# Substitutions in a nanobody against an actinomycete thioesterase-like protein

The starting design was a 114-residue nanobody (VHH) directed at a fluoroacetyl-CoA-specific thioesterase-like domain-containing protein from Actinomycetes. All structures and binding outcomes described here were computational estimates, and none was measured. Residues are numbered sequentially along each chain.

Target sequence: MTAGTLRNRRTVTAEESAERWGNTGLDVLSTPAILGHVEQLCDAAMKPRIAEGQMTVGVAITLHHRAPVRVGRTVEYQVDAPGFARRMEFAFRLLDESGQTVCSGTHERAVIDVDAFKARMADRPVGARPANDVPARMEASG

Starting nanobody: QVQLQESGGGLVQAGGSLRLSCAASGSILSGDIMGWYRQAPGKQREFVAISFGGAIMEAGSVKGRFTISRDNAKNTVYLQMNSLEPEDTAVYYCNVYKGSRHYWGQGTQVTVSA

Co-folded model of the target and the binder:
């Protein structure tokens, strides 16, 4: 019942440029910036529906960056939110000023209980080889 | 802390329109989430719409009929409700999500008569 599409129109800024990743002279919206924005939108769609003591974490992302968008141009992010669950997969797309899809993909997020998550981290054996403390396929996002 | 004051509820005939407003006191940033939920008698509170940082999302059940908007200068969020039906009868609650906390208004009654 609560499924919807989240829409966000943005003008690409210099802080979102591929130049921040070492591509001098390439003034286009970077893949990492897209990832960060998608994660923020998906998290914001989940946060009003989770309880205090919970948070959301990224689990997976598939991203197809098909066309460049220059700094100063406008893009629209569209994120399809499924019905709320402890594990949710969002479909997303970016449209340029002409309405053409320039990026698309999926992003999966999970609800975690902060205290339970911290307790599992505290139970790790001493000397064991470190592993990611987040659900499988979680991407660093911020 | 955040305090919320809803207004604009009332009695309306099916097919009619209402505009809800919710003014927030306290420090609210454009990136904080403001929105609307509703609860009909005997049912769970359900999501209606949210706005944050220029982004919006409306529940599928109200898409095309309800529109959320926000005036950051006034810390106010609006819900324009068109093509109202008896099934939209509920108490409508303003919500702010800030600092990992939910803040709720007292609610405003919307009643849609056949």
């Amino acid at each position: 019942m609560t499924a919807g599409t989240l829409r966000n129109r943005r003008t690409v800024t210099a802080e979102e440029s591929a130049e921040r990743w070492g591509n001098t002279g390439l003034d286009v919206l970077s893949t990492p910036a897209i990832l960060g924005h998608v994660e923020q939108l998906c998290d914001a769609a989940m946060k009003p529906r989770i309880a205090e003591g919970q948070m959301t974490v990224g689990v997976a992302i598939t991203l197809h960056h098909r066309a460049p968008v220059r700094v100063g141009r406008t893009v629209e992010y569209q994120v399809d939110a499924p019905g709320f669950a402890r594990r949710m997969e969002f479909a997303f797309r970016l449209l340029d000023e002409s309405g053409q899809t320039v990026c698309s993909g999926t992003h999966e997020r999970a609800v975690i209980d902060v205290d339970a998550f911290k307790a599992r981290m505290a139970d790790r054996p001493v000397g064991a080889r470190p592993a990611n403390d987040v659900p499988a396929r979680m991407e660093a996002s911020g | 802390q955040v305090q919320l004051q809803e207004s604009g509820g009332g009695l309306v005939q099916a097919g009619g329109s209402l505009r809800l407003s919710c003014a927030a006191s306290g420090s609210i940033l454009s990136g904080d989430i403001m929105g609307w939920y509703r609860q009909a008698p005997g049912k769970q509170r359900e999501f209606v719409a949210i706005s944050f940082g220029g982004a919006i999302m409306e529940a599928g059940s109200v898409k095309g009929r309800f529109t959320i908007s926000r005036d950051n200068a006034k810390n106010t969020v609006y819900l324009q409700m068109n093509s109202l039906e008896p099934e939209d009868t509920a108490v409508y609650y303003c919500n702010v999500y800030k600092g990992s906390r939910h803040y709720w208004g007292q609610g405003t009654q919307v009643t849609v008569s056949a």

The nanobody sat across two neighboring features of the target. Along the target's N-terminal strand, CDR2 residue I56 formed a backbone-to-backbone hydrogen bond with R7, while M57 lay over G4, T5 and L6, and A55 met L6 and N8. Framework residue G60 paired its backbone with target A3, and framework K63 came near the likewise positive target R7.

The second feature was a helical stretch. Binder F52 bridged the two, touching target L6, L41 and A44, and I33 of CDR1 rested against target A44 and P48. In CDR3, Y97 leaned on target K47, and H102 met target P48.

Each candidate was made from the best design so far, called the reference, and compared with it.

## Candidate 1: F52E/G53H

The CDR2 pair F52E/G53H was predicted to weaken binding greatly. F52 had occupied a nonpolar patch formed by target L6, L41 and A44, while G53 only grazed target N8. The candidate could not be placed reliably. Burying a charged glutamate among leucines is costly and was a plausible cause, but the added bulk of histidine may also have mattered.

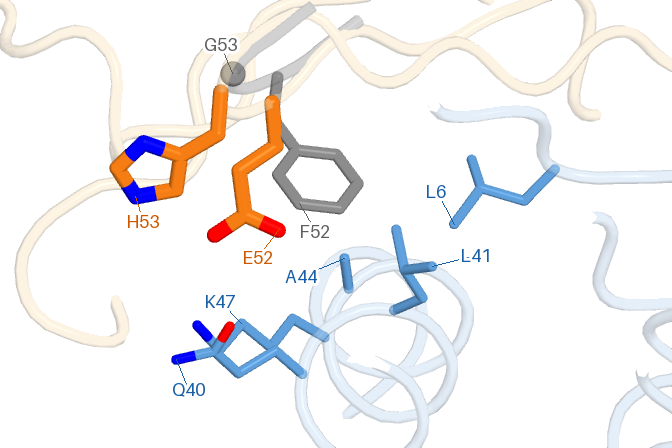
F52E/G53H beside target L6, Q40, L41, A44 and K47, with old side chains in gray, new ones in orange and target residues in blue. Dashes in these pictures mark polar contacts in a single prediction; the discussion ignores those that don't recur across predictions.

## Candidate 2: F52W/I56D

With F52W/I56D, the modelled interaction got weaker, and no dependable pose emerged. Tryptophan kept position 52 aromatic but may have been too large for the patch around target L6. Aspartate replaced an isoleucine that had lain against target R7. The two effects could not be separated.

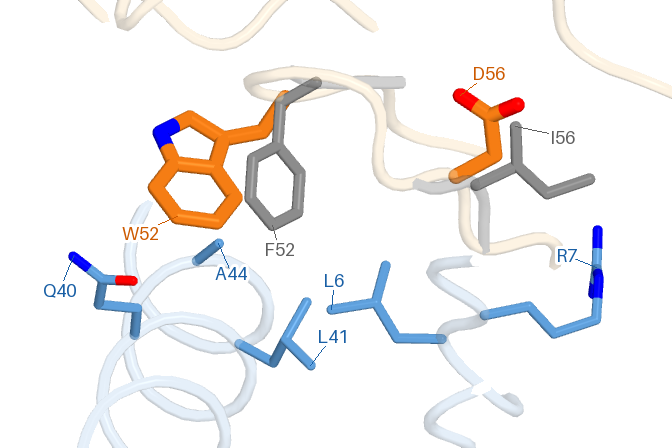
F52W/I56D with target L6, R7, Q40, L41 and A44.

## Candidate 3: Y97G

Y97G, in CDR3, gave a poorer predicted binder whose placement was uncertain. Tyrosine had rested against target K47, and an aromatic ring suits the long hydrocarbon stem of a lysine. Glycine offered no such surface and may also have loosened the loop.

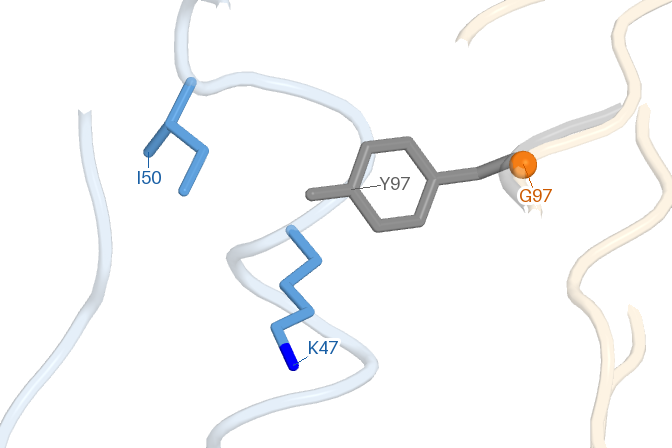
Y97G laid onto the reference pose, with target K47 and I50.

## Candidate 4: H102L

The CDR3 substitution H102L was predicted to strengthen binding. Histidine had touched target P48 and hydrogen-bonded to the backbone of target P48 and I50. Leucine gave up those bonds but kept the proline contact, suggesting that a nonpolar fit against the ring mattered more. Binder K63 also no longer sat close to target R7, which may have eased repulsion. H102L was carried forward in the new reference.

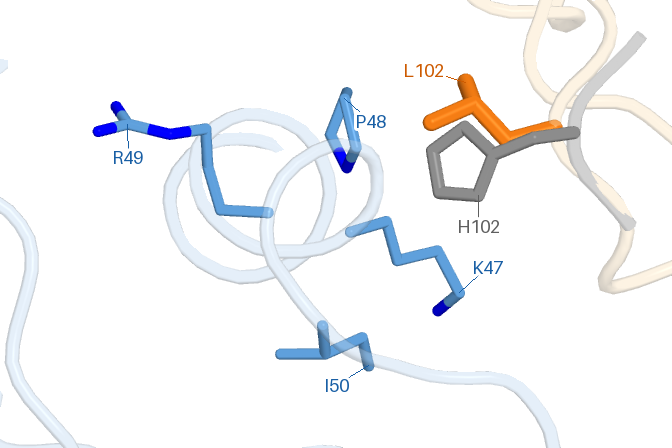
H102L with target K47, P48, R49 and I50.

## Candidate 5: A55N

The modelled interaction became much weaker with A55N. In the reference, this small CDR2 alanine sat against target N8, whereas the asparagine candidate had no trustworthy pose. A larger, polar side chain probably could not be accommodated so close to the target strand.

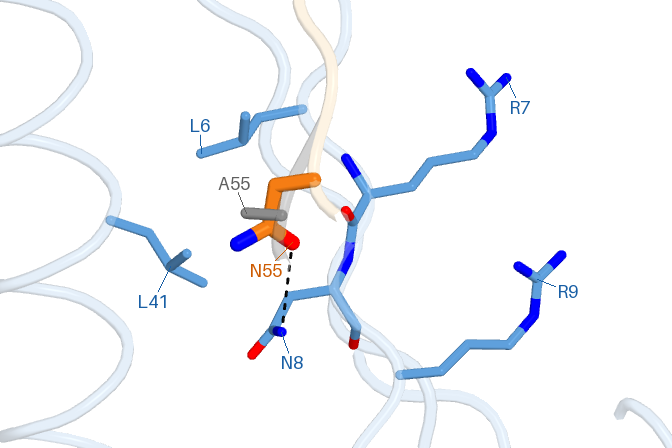
A55N with target L6, R7, N8, R9 and L41.

## Candidate 6: I50Y/L102W

Combining I50Y in CDR2 with L102W in CDR3 produced a far poorer predicted binder. Binder I50 had only brushed target L6, A44 and A45, and the tyrosine now pressed against A44 and P48. Tryptophan kept the contact with target P48, added one with K47 and hydrogen-bonded to that lysine's backbone.

However, the pose shifted. Binder I33 lost target A44, F52 lost L41, and I56 lost its side-chain contact with R7, while binder K63 moved up against that arginine. The two large rings apparently gained their contacts at the expense of the existing fit, though neither was tested alone.

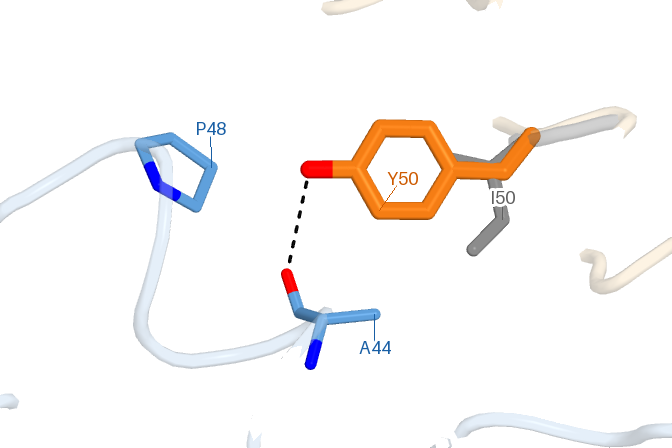
I50Y with target A44 and P48, the reference binder laid onto the new pose.

## Candidate 7: I50T/G53D

I50T/G53D, both in CDR2, made a better predicted binder. Threonine had no consistent target contact where isoleucine had made glancing ones. Aspartate only skimmed target N8, with which G53 had formed a backbone hydrogen bond. Elsewhere, binder Y97 gained a contact with target P48, and I56 stopped resting against target R7.

These contacts did not clearly explain the gain, and neither substitution could be credited alone. Both joined H102L in the reference.

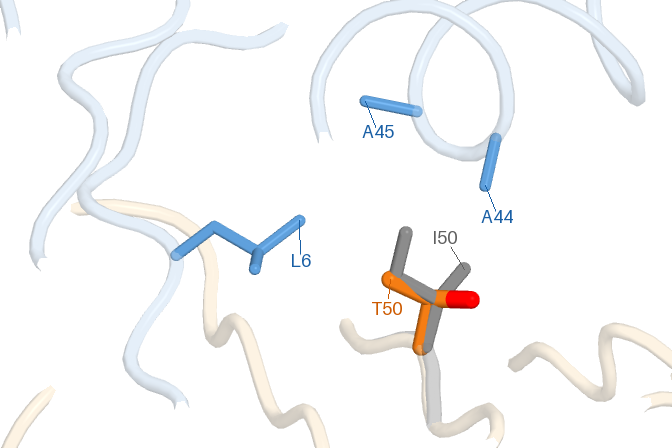
I50T with target L6, A44 and A45.

## Candidate 8: I56Y

Introducing I56Y in CDR2 strengthened the modelled interaction. Isoleucine had been holding target R7 only through the backbone hydrogen bond. Tyrosine kept that bond and laid its side chain against the arginine, whose flat, positive head is a good partner for an aromatic ring. This seemed to outweigh the loss of a salt bridge between binder R101 and target E52. I56Y was added to the reference.

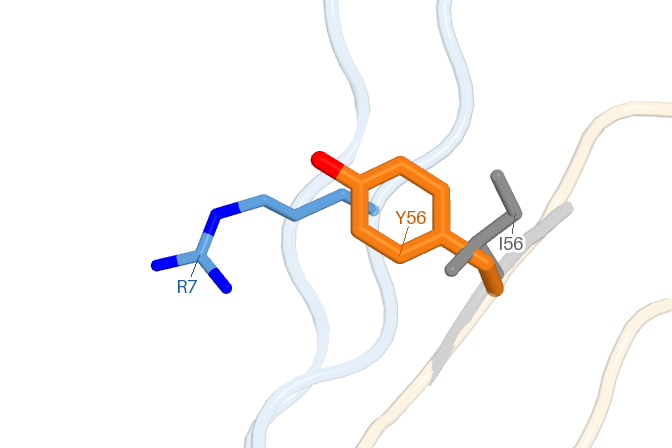
I56Y with target R7.

## Candidate 9: Y56T

Y56T was predicted to weaken binding. Threonine preserved the backbone bond to target R7 but lost the side-chain contact, presumably because it was too short. The salt bridge from binder R101 to target E52 returned without making up the difference.

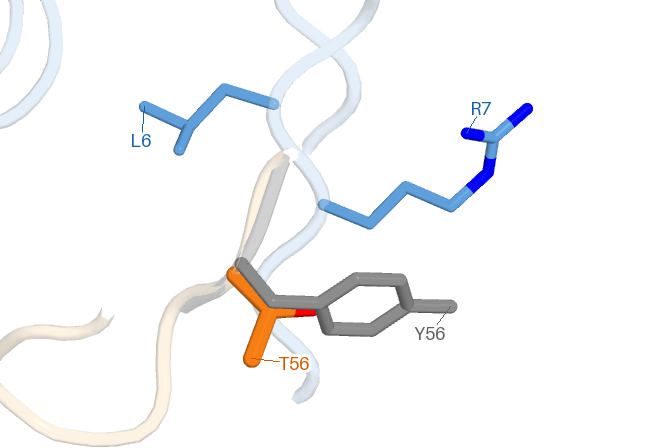
Y56T with target L6 and R7.

## Candidate 10: G54N

A much poorer predicted binder resulted from G54N in CDR2. Glycine had formed a backbone hydrogen bond with target N8. Asparagine kept such a bond and added one to the backbone of target R9, but the nanobody adopted a different pose. The original arrangement may have depended on glycine's small size or backbone freedom.

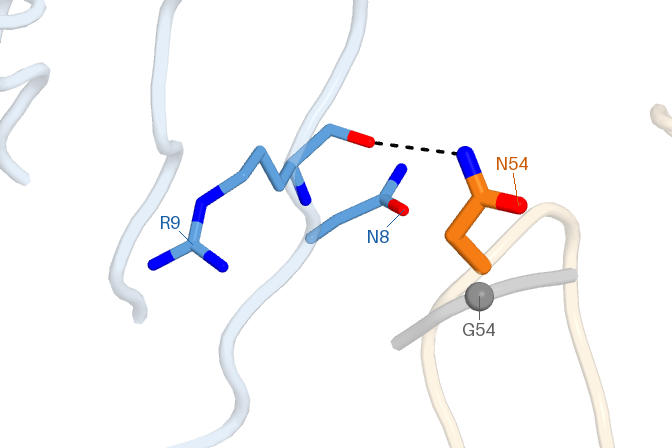
G54N with target N8 and R9.

## Candidate 11: I33Y/F52N

Predicted binding weakened sharply with I33Y/F52N, and no reliable pose was found. Binder I33 had covered target A44, K47 and P48, next to F52 on L6, L41 and A44. Tyrosine may have crowded the helix, and asparagine may have left the nonpolar patch poorly covered. Either could have disrupted the center of the interface.

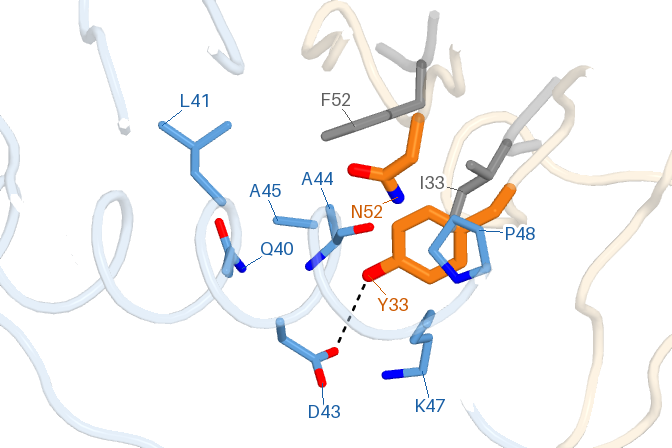
I33Y/F52N with target Q40, L41, D43, A44, A45, K47 and P48.

## Candidate 12: D53H

D53H made the modelled interaction weaker. Aspartate had scarcely reached target N8, whereas histidine formed a backbone hydrogen bond with it, so the contacts did not account for the decline. Histidine here still allowed a pose, hinting that F52E had been the more disruptive half of candidate 1, although the surrounding sequence differed.

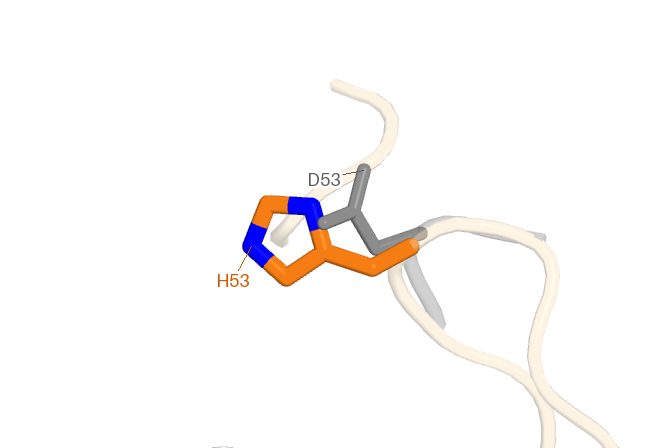
D53H, with no target residue near enough to be drawn.

## Candidate 13: Y97W

Y97W was predicted to weaken binding substantially. Tyrosine had lain against target K47 and P48. Tryptophan left P48, hydrogen-bonded to the K47 backbone and spread across target K47, I50, A51 and E52.

The pose moved, bringing binder F47 onto target P48, F52 onto Q40, and D53 into a salt bridge with R10. In exchange, binder I33 lost target P48, F52 lost L6, and G54 lost its bond to N8. As in candidate 6, extra bulk appeared to displace more valuable contacts.

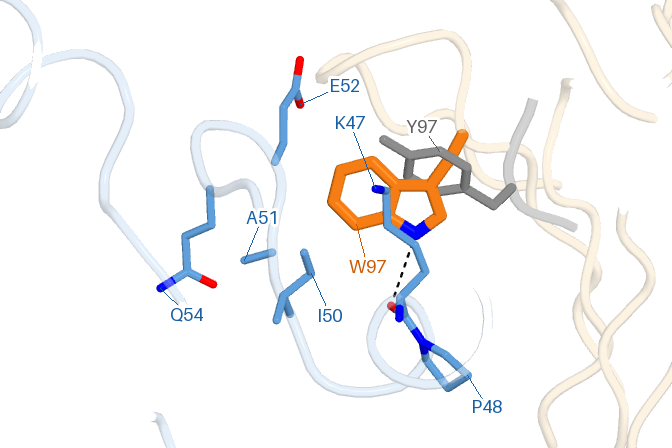
Y97W with target K47, P48, I50, A51, E52 and Q54.

## Candidate 14: Y56D

The Y56D candidate was a poorer predicted binder. The backbone bond to target R7 survived, but the ring's contact was gone, and aspartate formed no salt bridge with the arginine. Binder K63, which sat near target R7 again in the reference, no longer did so here, yet this did not compensate. Opposite charge was apparently no substitute for aromatic surface.

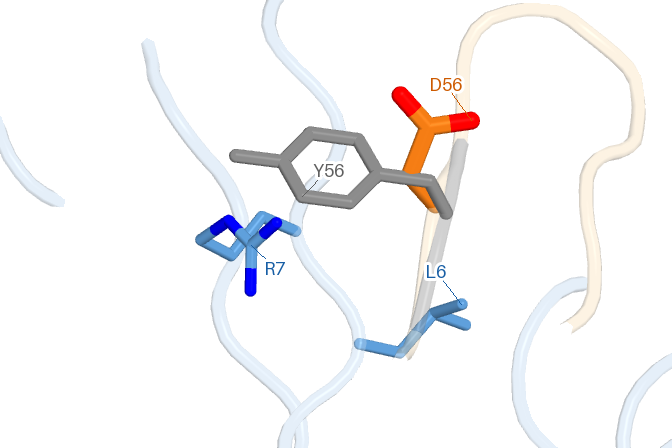
Y56D with target L6 and R7.

## Candidate 15: Y56N

With Y56N, the modelled interaction also got weaker. Like threonine and aspartate, asparagine retained only the backbone bond to target R7. That shared pattern supported the inference that tyrosine's advantage came from its side chain lying against the arginine.

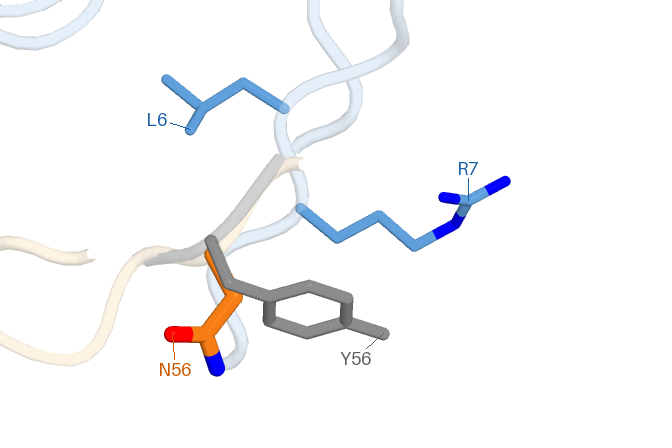
Y56N with target L6 and R7.

## Candidate 16: Y97Q

Y97Q weakened predicted binding by a wide margin and left the pose unresolved. Glutamine can form hydrogen bonds, but it lacks the broad, rigid face that tyrosine had presented to target K47 and P48, which probably explained the loss.

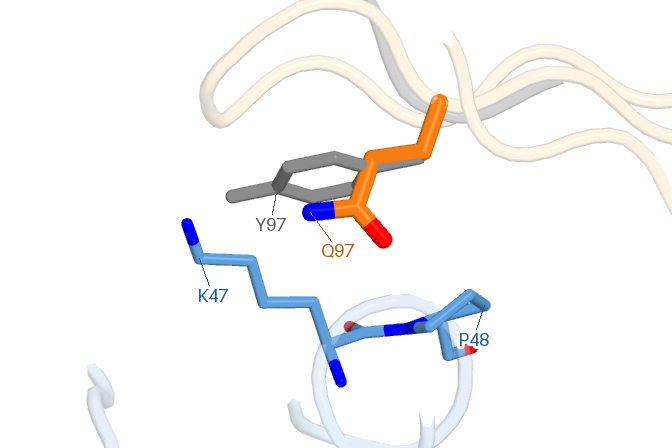
Y97Q laid onto the reference pose, with target K47 and P48.

## Candidate 17: Y97E

Y97E yielded a far poorer predicted binder, again without a credible pose. Glutamate might in principle have paired with target K47, but it could not reproduce the ring's contact with K47 and P48. Together with glycine, tryptophan and glutamine, it suggested that this site needed a ring of about tyrosine's size.

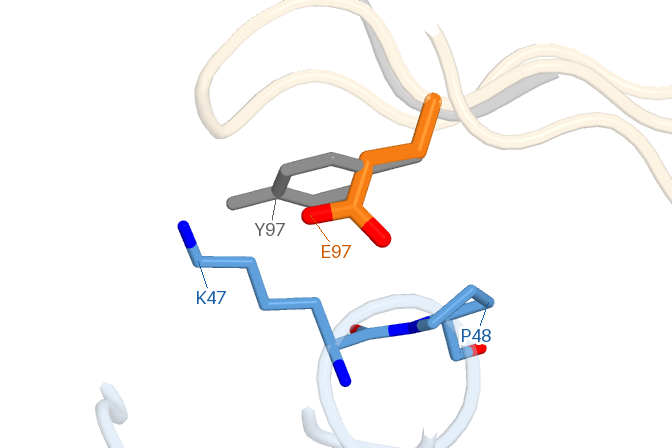
Y97E laid onto the reference pose, with target K47 and P48.

## The final design

Candidate 8, carrying I50T/G53D/I56Y/H102L, was the best overall. It was a far better predicted binder than the starting design, and its interface was modelled with confidence.

Final nanobody: QVQLQESGGGLVQAGGSLRLSCAASGSILSGDIMGWYRQAPGKQREFVATSFDGAYMEAGSVKGRFTISRDNAKNTVYLQMNSLEPEDTAVYYCNVYKGSRLYWGQGTQVTVSA

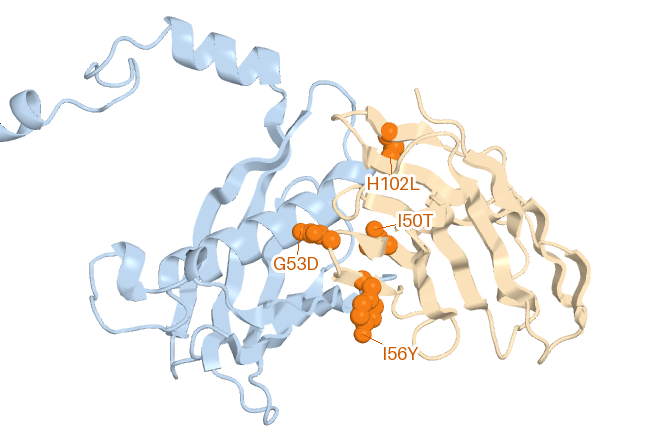
The whole final complex, with the target in pale blue, the binder in pale orange and the side chains that differ from the start as orange spheres.

## What this target wants from a binder

Along the target's N-terminal strand, the predictions favored a close fit held by backbone hydrogen bonds, from binder G54 to N8, Y56 to R7 and G60 to A3. Binder M57 added contact with target G4, T5, L6 and A81, and A59 with T2. Positions 54 and 55 did best staying small. At position 56, an aromatic ring against target R7 was preferred to isoleucine or short polar side chains.

Toward the helical stretch, the predictions favored nonpolar surfaces of moderate size: F52 on target L6, L41 and A44, I33 on A44, K47 and P48, Y97 on K47 and P48, and L102 on P48. Framework Y37 also met target R49. The evidence was firmest for tyrosine at 97, since I33 and F52 were changed only in paired substitutions. T50 and D53 were favored together, for reasons the contacts left unclear.

The predictions argued against enlarging side chains that already fitted, and against trading the rings at 56 and 97 for short polar or acidic residues, even beside a positive target residue. New hydrogen bonds and salt bridges did not improve predicted binding when the nanobody had to leave its established pose to make them.